# Shaping an antibody against a BON domain-containing protein

Our starting design is an antibody Fv, with heavy (HC) and light (LC) variable domains, modelled against a BON domain-containing protein from Gammaproteobacteria.

Starting design: VH: EVQLVESGAEVKKPGSSVKVSCKASGGIFSNYAISWVRQAPGQGLEWMGRIGPIYGTARYAQKFQGRVTITADESTSTAYMELSSLRSEDTAVYYCARTDVNEPPAVFDYWGQGTTVTVSS VL: QSALTQPASVSGSLGQSVTISCTGTSSDVGRLLVVSWYQQHPGKAPNLMIYDSNRASGVSNRFSGSKSGNTASLTISGLQAEDEADYYCSSYVVRKGTVFGGGTKLTVL

Target: MMVGGAAAGGYQLGKDERSASQVTRDGATTASIKSRLIADKLVSAFNVNVDTYENRVTLRGTVGSYAARARAAAIANEVDAVVAVDNQLKVVNSR

Numbering is sequential along each chain, and antibody residues carry an HC or LC label. The heavy chain lies along a target helix: HC Ile54 rests on Arg71 and Ala74, HC Tyr55 on Ile75, Glu78 and nearby Arg36, and HC Val101 on Ala74. In the target loop that follows, Asp80 forms a salt bridge with HC Arg59, while Val82 and Val83 meet LC Tyr92. LC Arg31 pairs with Glu54 in another target loop.

All structures and binding changes here are computed predictions, unconfirmed by experiment. Each round modifies the best design so far, called the template, and is judged against it.

## 1. LC R31K

The substitution LC R31K, in CDR-L1, leaves predicted affinity about the same. Lysine keeps both the positive charge and the salt bridge to target Glu54, so either basic side chain appears to serve. The template retains arginine.

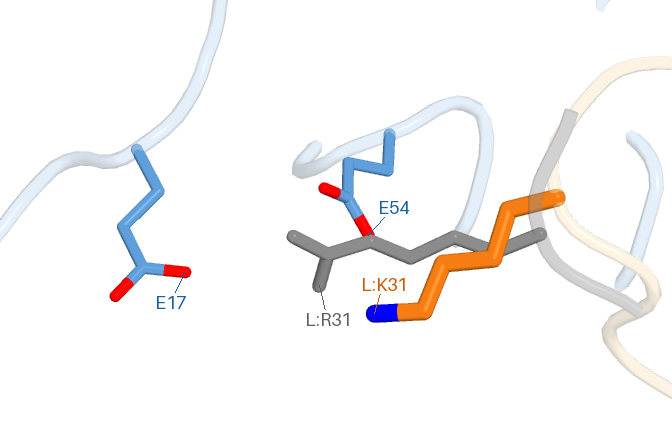
LC R31K is shown with target Glu17 and Glu54, with the old side chain gray, the new one orange and target residues blue. Throughout, dashed lines are the polar contacts of just the one model drawn; the text follows the consensus of the predictions, so the two can differ.

## 2. HC P53Y

With HC P53Y, in CDR-H2, the predicted effect is neutral. Proline only grazes target Ala74 and Glu78, whereas tyrosine lies against Ala74 and Asn77. HC Val101 also gains helix contacts, but HC Ile54 loses target Ala74 and HC Tyr55 loses Glu78. The gains and losses may cancel, and proline stays.

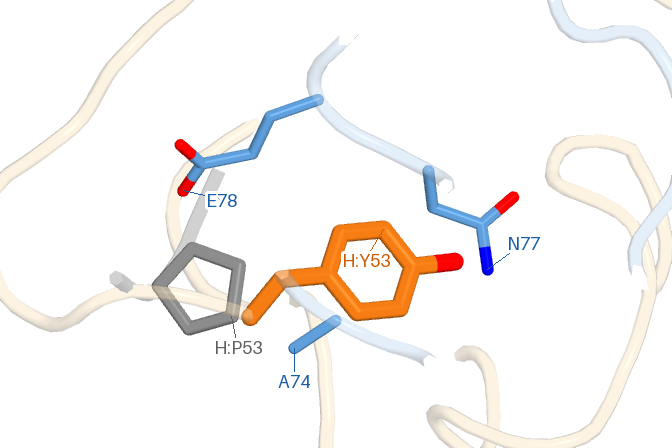
HC P53Y is shown with target Ala74, Asn77 and Glu78.

## 3. HC I54K

Predicted affinity falls sharply with HC I54K. This CDR-H2 isoleucine packs against target Arg71 and Ala74 and makes a backbone hydrogen bond to Glu78. The lysine variant cannot be placed reliably, plausibly because it brings a positive charge into a nonpolar contact beside an arginine. The template is unchanged.

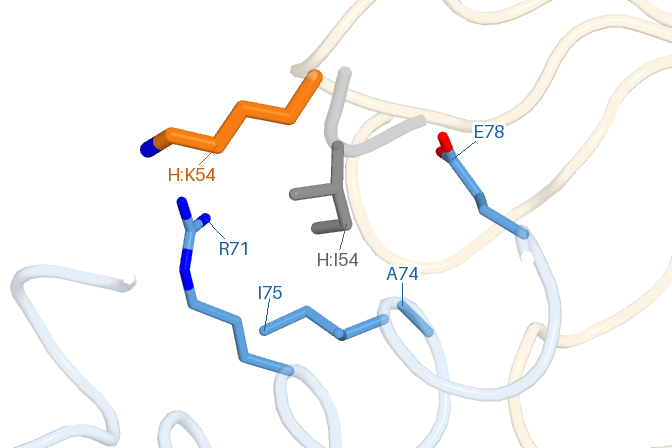
HC I54K is laid onto the template's pose beside target Arg71, Ala74, Ile75 and Glu78.

## 4. HC A33L

The predicted effect of HC A33L, in CDR-H1, is strongly positive. Alanine makes no lasting target contact, while leucine just reaches Asn77. Elsewhere, HC Pro53 now packs against target Glu78 and HC Val101 against Ala73. So light a touch hardly explains the gain by itself, and leucine may also help seat the neighbouring loops. This variant becomes the template.

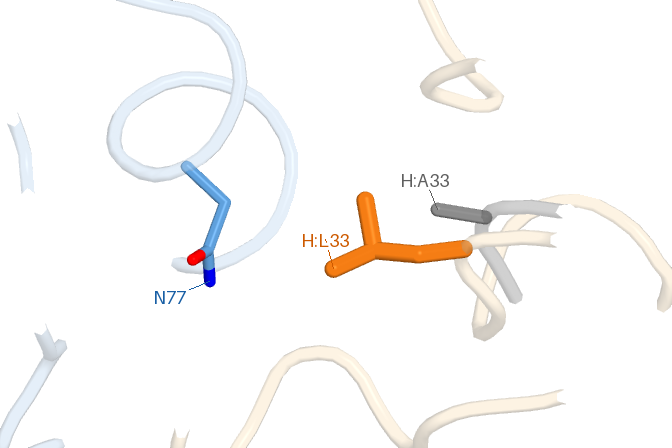
HC A33L is shown with target Asn77.

## 5. HC V101F

With HC V101F, in CDR-H3, predicted affinity falls steeply. Valine covers target Ala73 and Ala74 and makes a backbone hydrogen bond to Asn77. The variant has no dependable binding geometry, so there are no new contacts to explain the loss in this background. The template keeps valine.

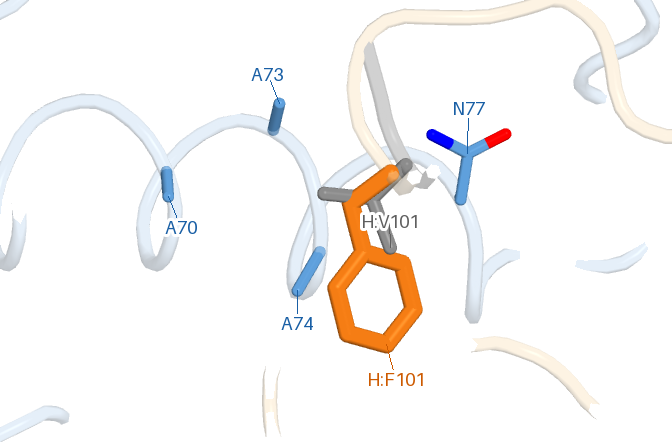
HC V101F is shown with target Ala70, Ala73, Ala74 and Asn77.

## 6. HC P53R

HC P53R has a negative predicted effect. Proline's packing against target Glu78 gives way to a backbone hydrogen bond, and arginine forms no salt bridge. Among other shifts, LC Lys67 comes close to the similarly charged target Arg56. Poorly accommodated charge may account for the loss, and the substitution is dropped.

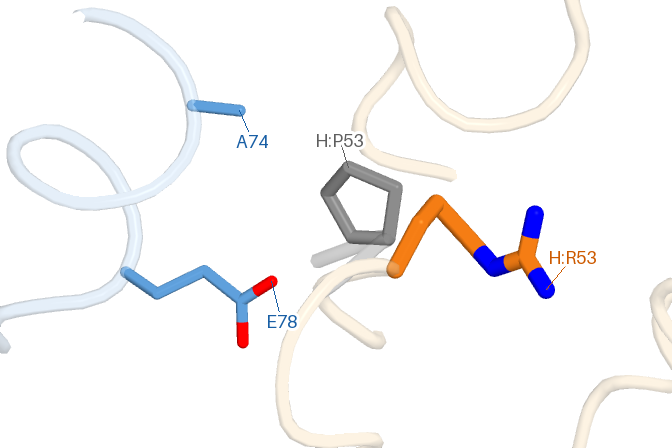
HC P53R is shown with target Ala74 and Glu78.

## 7. HC N31F, V101F and E103L

When HC N31F, V101F and E103L are made together, predicted affinity rises. HC Asn31, in CDR-H1, only brushes target Ala70, but phenylalanine covers Ala70 and Arg71. HC Phe101 keeps valine's contacts and adds target Tyr66 and Ala70. In CDR-H3, HC Leu103 lightly touches target Asn77, where glutamate has no steady partner. HC Leu33 also settles against target Asn77 and Glu78, and HC Arg50 gains a salt bridge to Asp80, although HC Asn102 loses its hydrogen bond to Asn87.

An alanine-rich helix face offers a fairly flat, nonpolar surface that may suit aromatic rings. Yet HC V101F alone is strongly unfavourable, so context matters, and no single substitution can take the credit. All three enter the template.

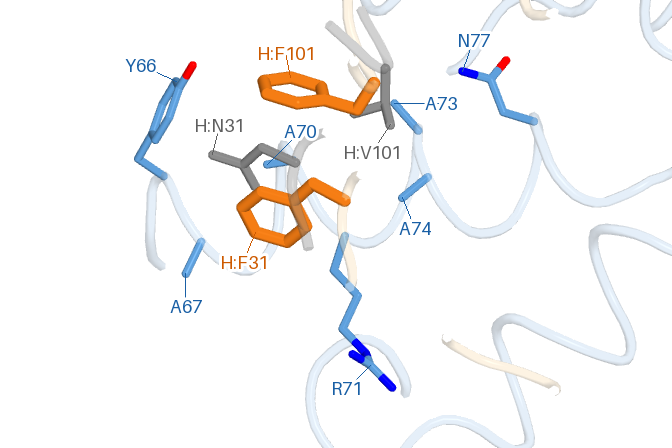
HC V101F and N31F are shown with target Tyr66, Ala70, Arg71, Ala73, Ala74 and Asn77.

## 8. HC L33S

Predicted affinity falls with HC L33S. Leucine lies against target Asn77 and Glu78, while the short, polar serine holds neither. HC Phe31 also loses target Arg71, and HC Pro105 loses Asn77. This supports the idea that leucine's bulk steadies the surrounding interface, and leucine stays.

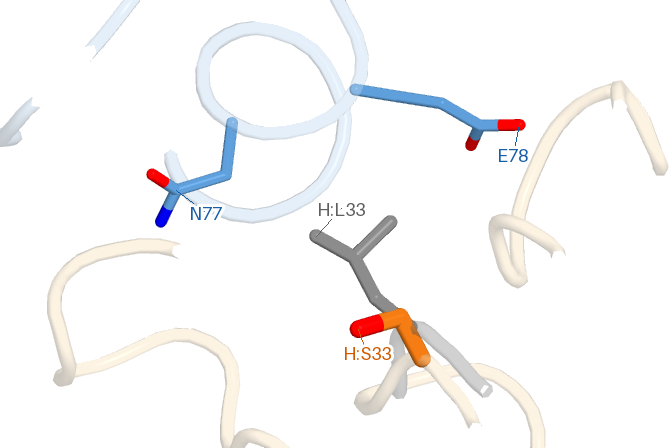
HC L33S is shown with target Asn77 and Glu78.

## 9. HC I54L

For HC I54L, the predicted effect is negative. Leucine preserves the packing against target Ala74 and Ile75 and the backbone hydrogen bond to Glu78, but loses Arg71. Since these side chains are isomers, the site seems to need isoleucine's shape as well as its hydrophobicity. The template keeps isoleucine.

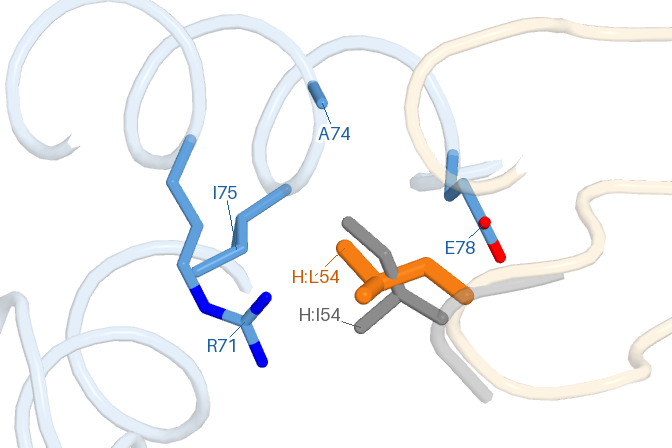
HC I54L is shown with target Arg71, Ala74, Ile75 and Glu78.

## 10. HC R59N

HC R59N, in CDR-H2, makes little difference to predicted affinity. Asparagine still rests against target Asp80 but gives up the salt bridge, while LC Tyr92 trades packing against Asp80 for a further hydrogen bond. The bridge looks dispensable, perhaps because that aspartate has other partners. The template stands.

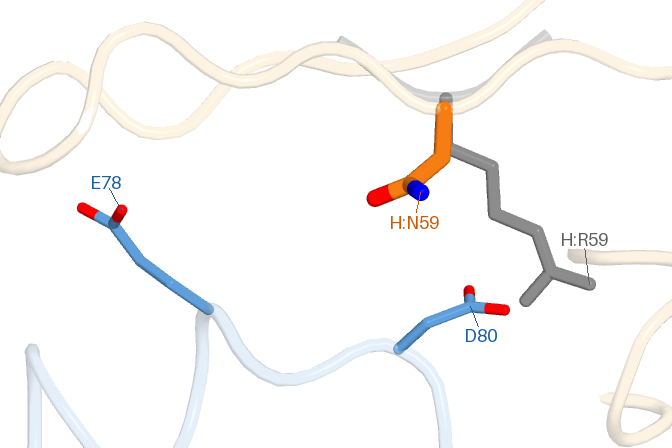
HC R59N is shown with target Glu78 and Asp80.

## 11. HC F31W, HC P105W and LC V34E

Combining HC F31W, HC P105W and LC V34E has a strongly negative predicted effect. In the template, HC Phe31 covers target Ala70 and Arg71, HC Pro105 in CDR-H3 meets Asn77, Val82 and Val83, and LC Val34 in CDR-L1 skims Arg56 and Val83. No convincing complex emerges for the variant. Crowding by tryptophan or a charge near target Val83 could be responsible, but the causes cannot be separated. None is kept.

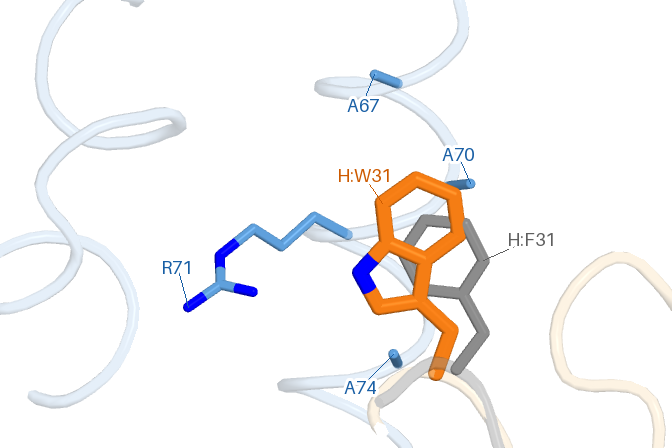
HC F31W is shown with target Ala67, Ala70, Arg71 and Ala74.

## 12. HC P53I, HC F101I and LC R31S

Predicted affinity holds roughly level with HC P53I, HC F101I and LC R31S. HC Ile53 gains a backbone hydrogen bond to target Glu78. HC Ile101 keeps target Ala70 and Ala74 but loses Tyr66, Ala73 and the bond to Asn77, and LC Ser31 gives up the salt bridge to Glu54. A gain at one site may mask losses at the others. The template is unchanged.

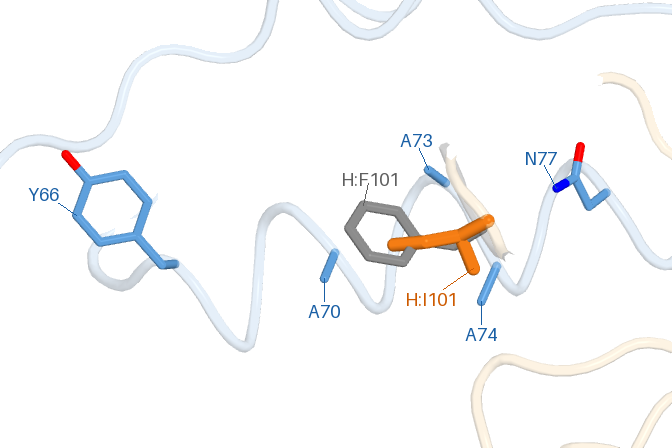
HC F101I is shown with target Tyr66, Ala70, Ala73, Ala74 and Asn77.

## 13. HC P53V

The predicted effect of HC P53V is positive. Proline's faint contact with target Glu78 becomes a backbone hydrogen bond, and HC Phe31 extends to target Ala74. Replacing proline frees a backbone NH, but arginine also makes the bond and fares worse, so valine's compact, uncharged side chain probably matters too. Valine joins the template.

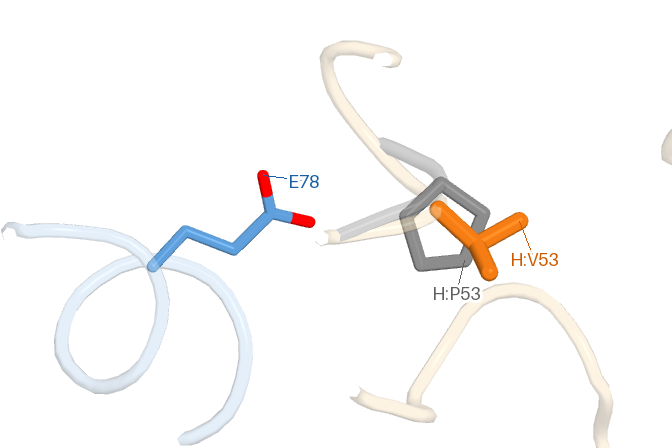
HC P53V is shown with target Glu78.

## 14. LC V94L

With LC V94L, in CDR-L3, predicted affinity is essentially unchanged. Valine rests on target Ala81, whereas leucine finds no stable contact. Meanwhile, HC Arg59 regains a salt bridge to target Asp80. Either the Ala81 contact is minor or the bridge offsets its loss. Valine remains.

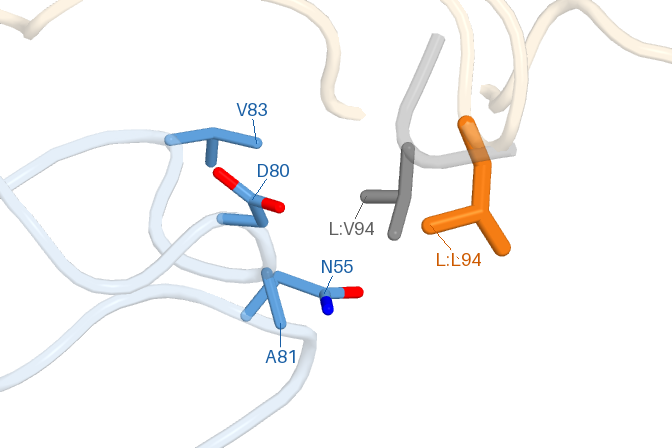
LC V94L is shown with target Asn55, Asp80, Ala81 and Val83.

## 15. HC L33N, HC G52L and LC V94A

HC L33N, HC G52L and LC V94A together bring a large fall in predicted affinity. In the template, HC Leu33 presses on target Asn77 and Glu78, HC Gly52 in CDR-H2 just meets Glu78, and LC Val94 contacts Ala81. The variant's placement is too uncertain to interpret. Losing HC Leu33 and adding bulk at HC Gly52 are both plausible causes, though neither is isolated here. The set is discarded.

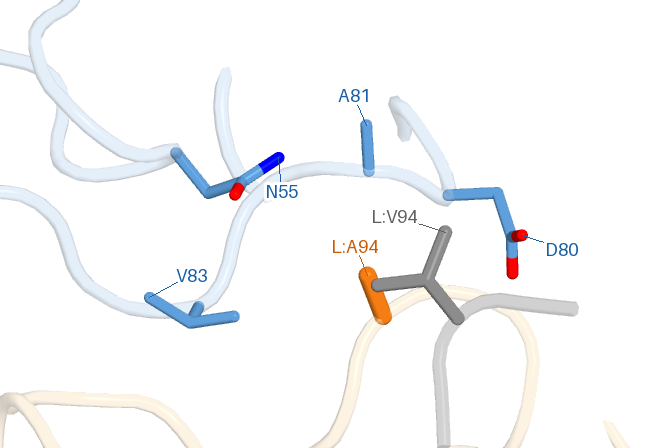
LC V94A is shown with target Asn55, Asp80, Ala81 and Val83.

## 16. HC G52R

HC G52R has a strongly negative predicted effect. Glycine makes only glancing contact with target Glu78, and the arginine variant yields no trustworthy pose despite its complementary charge. There may be no room for a large side chain without displacing the antibody. Glycine stays.

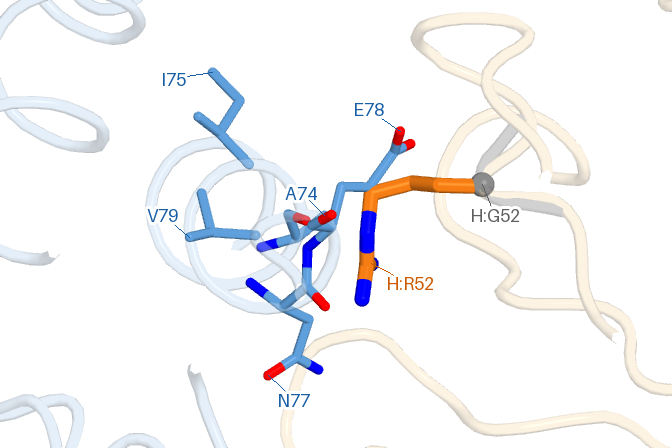
HC G52R is laid onto the template's pose beside target Ala74, Ile75, Asn77, Glu78 and Val79.

## 17. LC L33Q

The predicted effect of LC L33Q, in CDR-L1, is neutral. Leucine packs against target Val83 and makes a backbone hydrogen bond to Arg56, while glutamine only grazes both. These contacts seem to contribute little, and the template keeps leucine.

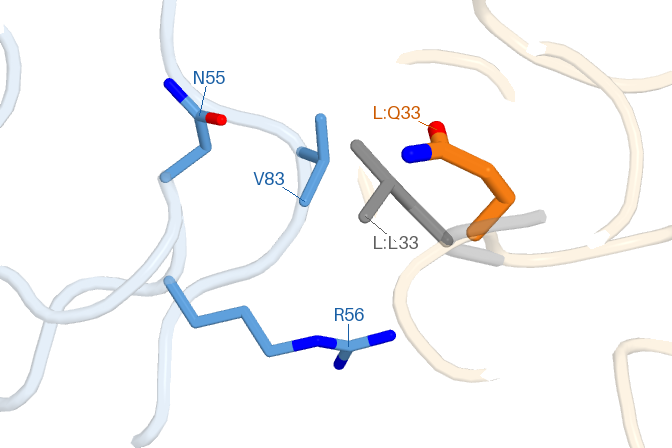
LC L33Q is shown with target Asn55, Arg56 and Val83.

## 18. HC G52Y, LC V34I and LC Y92L

With HC G52Y, LC V34I and LC Y92L, predicted affinity falls sharply. HC Tyr52 packs against target Ala74, Asn77 and Glu78 and hydrogen-bonds to Asn77, but the antibody shifts. HC Phe31 trades target Arg71 and Ala74 for Tyr66 and Ala67, and HC Leu33 loses Asn77. LC Ile34 lacks valine's faint contacts, while LC Leu92, in CDR-L3, keeps target Val83 but loses tyrosine's packing and hydrogen bond at Asp80.

The new contacts apparently cannot repay the disruption, though no one substitution can be blamed. None is carried forward.

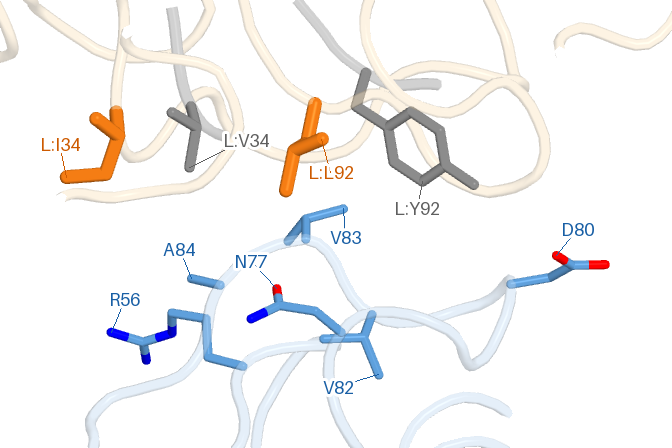
LC Y92L and V34I are shown with target Arg56, Asn77, Asp80, Val82, Val83 and Ala84.

## The resulting design

The best design is the template from round 13, carrying HC N31F, A33L, P53V, V101F and E103L with an unchanged light chain. Its predicted affinity is far above that of the start, and its interface is modelled with confidence.

Final sequence: VH: EVQLVESGAEVKKPGSSVKVSCKASGGIFSFYLISWVRQAPGQGLEWMGRIGVIYGTARYAQKFQGRVTITADESTSTAYMELSSLRSEDTAVYYCARTDFNLPPAVFDYWGQGTTVTVSS VL: QSALTQPASVSGSLGQSVTISCTGTSSDVGRLLVVSWYQQHPGKAPNLMIYDSNRASGVSNRFSGSKSGNTASLTISGLQAEDEADYYCSSYVVRKGTVFGGGTKLTVL

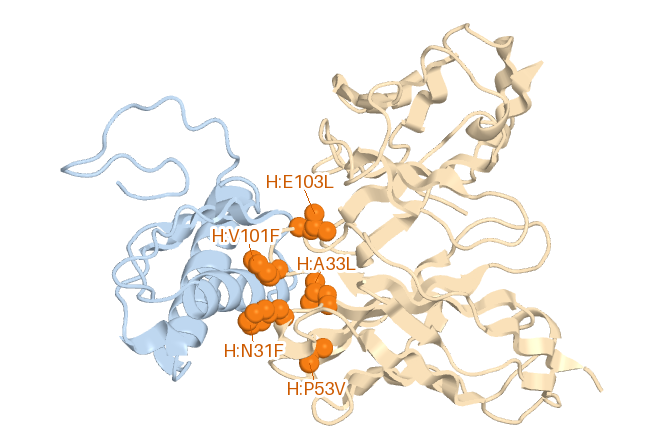
The whole final complex is shown with the target pale blue, the antibody pale orange and side chains that differ from the start as orange spheres.

## What this target wants from a binder

The predictions favour nonpolar coverage of the target helix from Ala70 to Glu78. Aromatic HC Phe31 and Phe101 cover its alanines, branched HC Ile54 fits against Arg71, Ala74 and Ile75, and HC Tyr55 spans Arg36, Ile75 and Glu78. HC Leu33 supplies aliphatic bulk at target Asn77 and Glu78. Backbone hydrogen bonds complete the fit: compact HC Val53 joins HC Ile54 and Tyr55 at target Glu78, while HC Phe101 and Leu103 engage Asn77.

In the adjoining target loop, Asp80 pairs with basic HC Arg50, and Val83 is covered by HC Pro105 and LC Tyr92. HC Arg59 and LC Arg31, Leu33 and Val94 appear more forgiving, each tolerating a single substitution.

The predictions argue against large side chains in place of HC Gly52, positive charge at HC positions 53 and 54, and small or polar residues at HC position 33. Even leucine is a poorer match than isoleucine at HC position 54, and HC Phe101 is favoured only in combination, here with HC Phe31 and Leu103.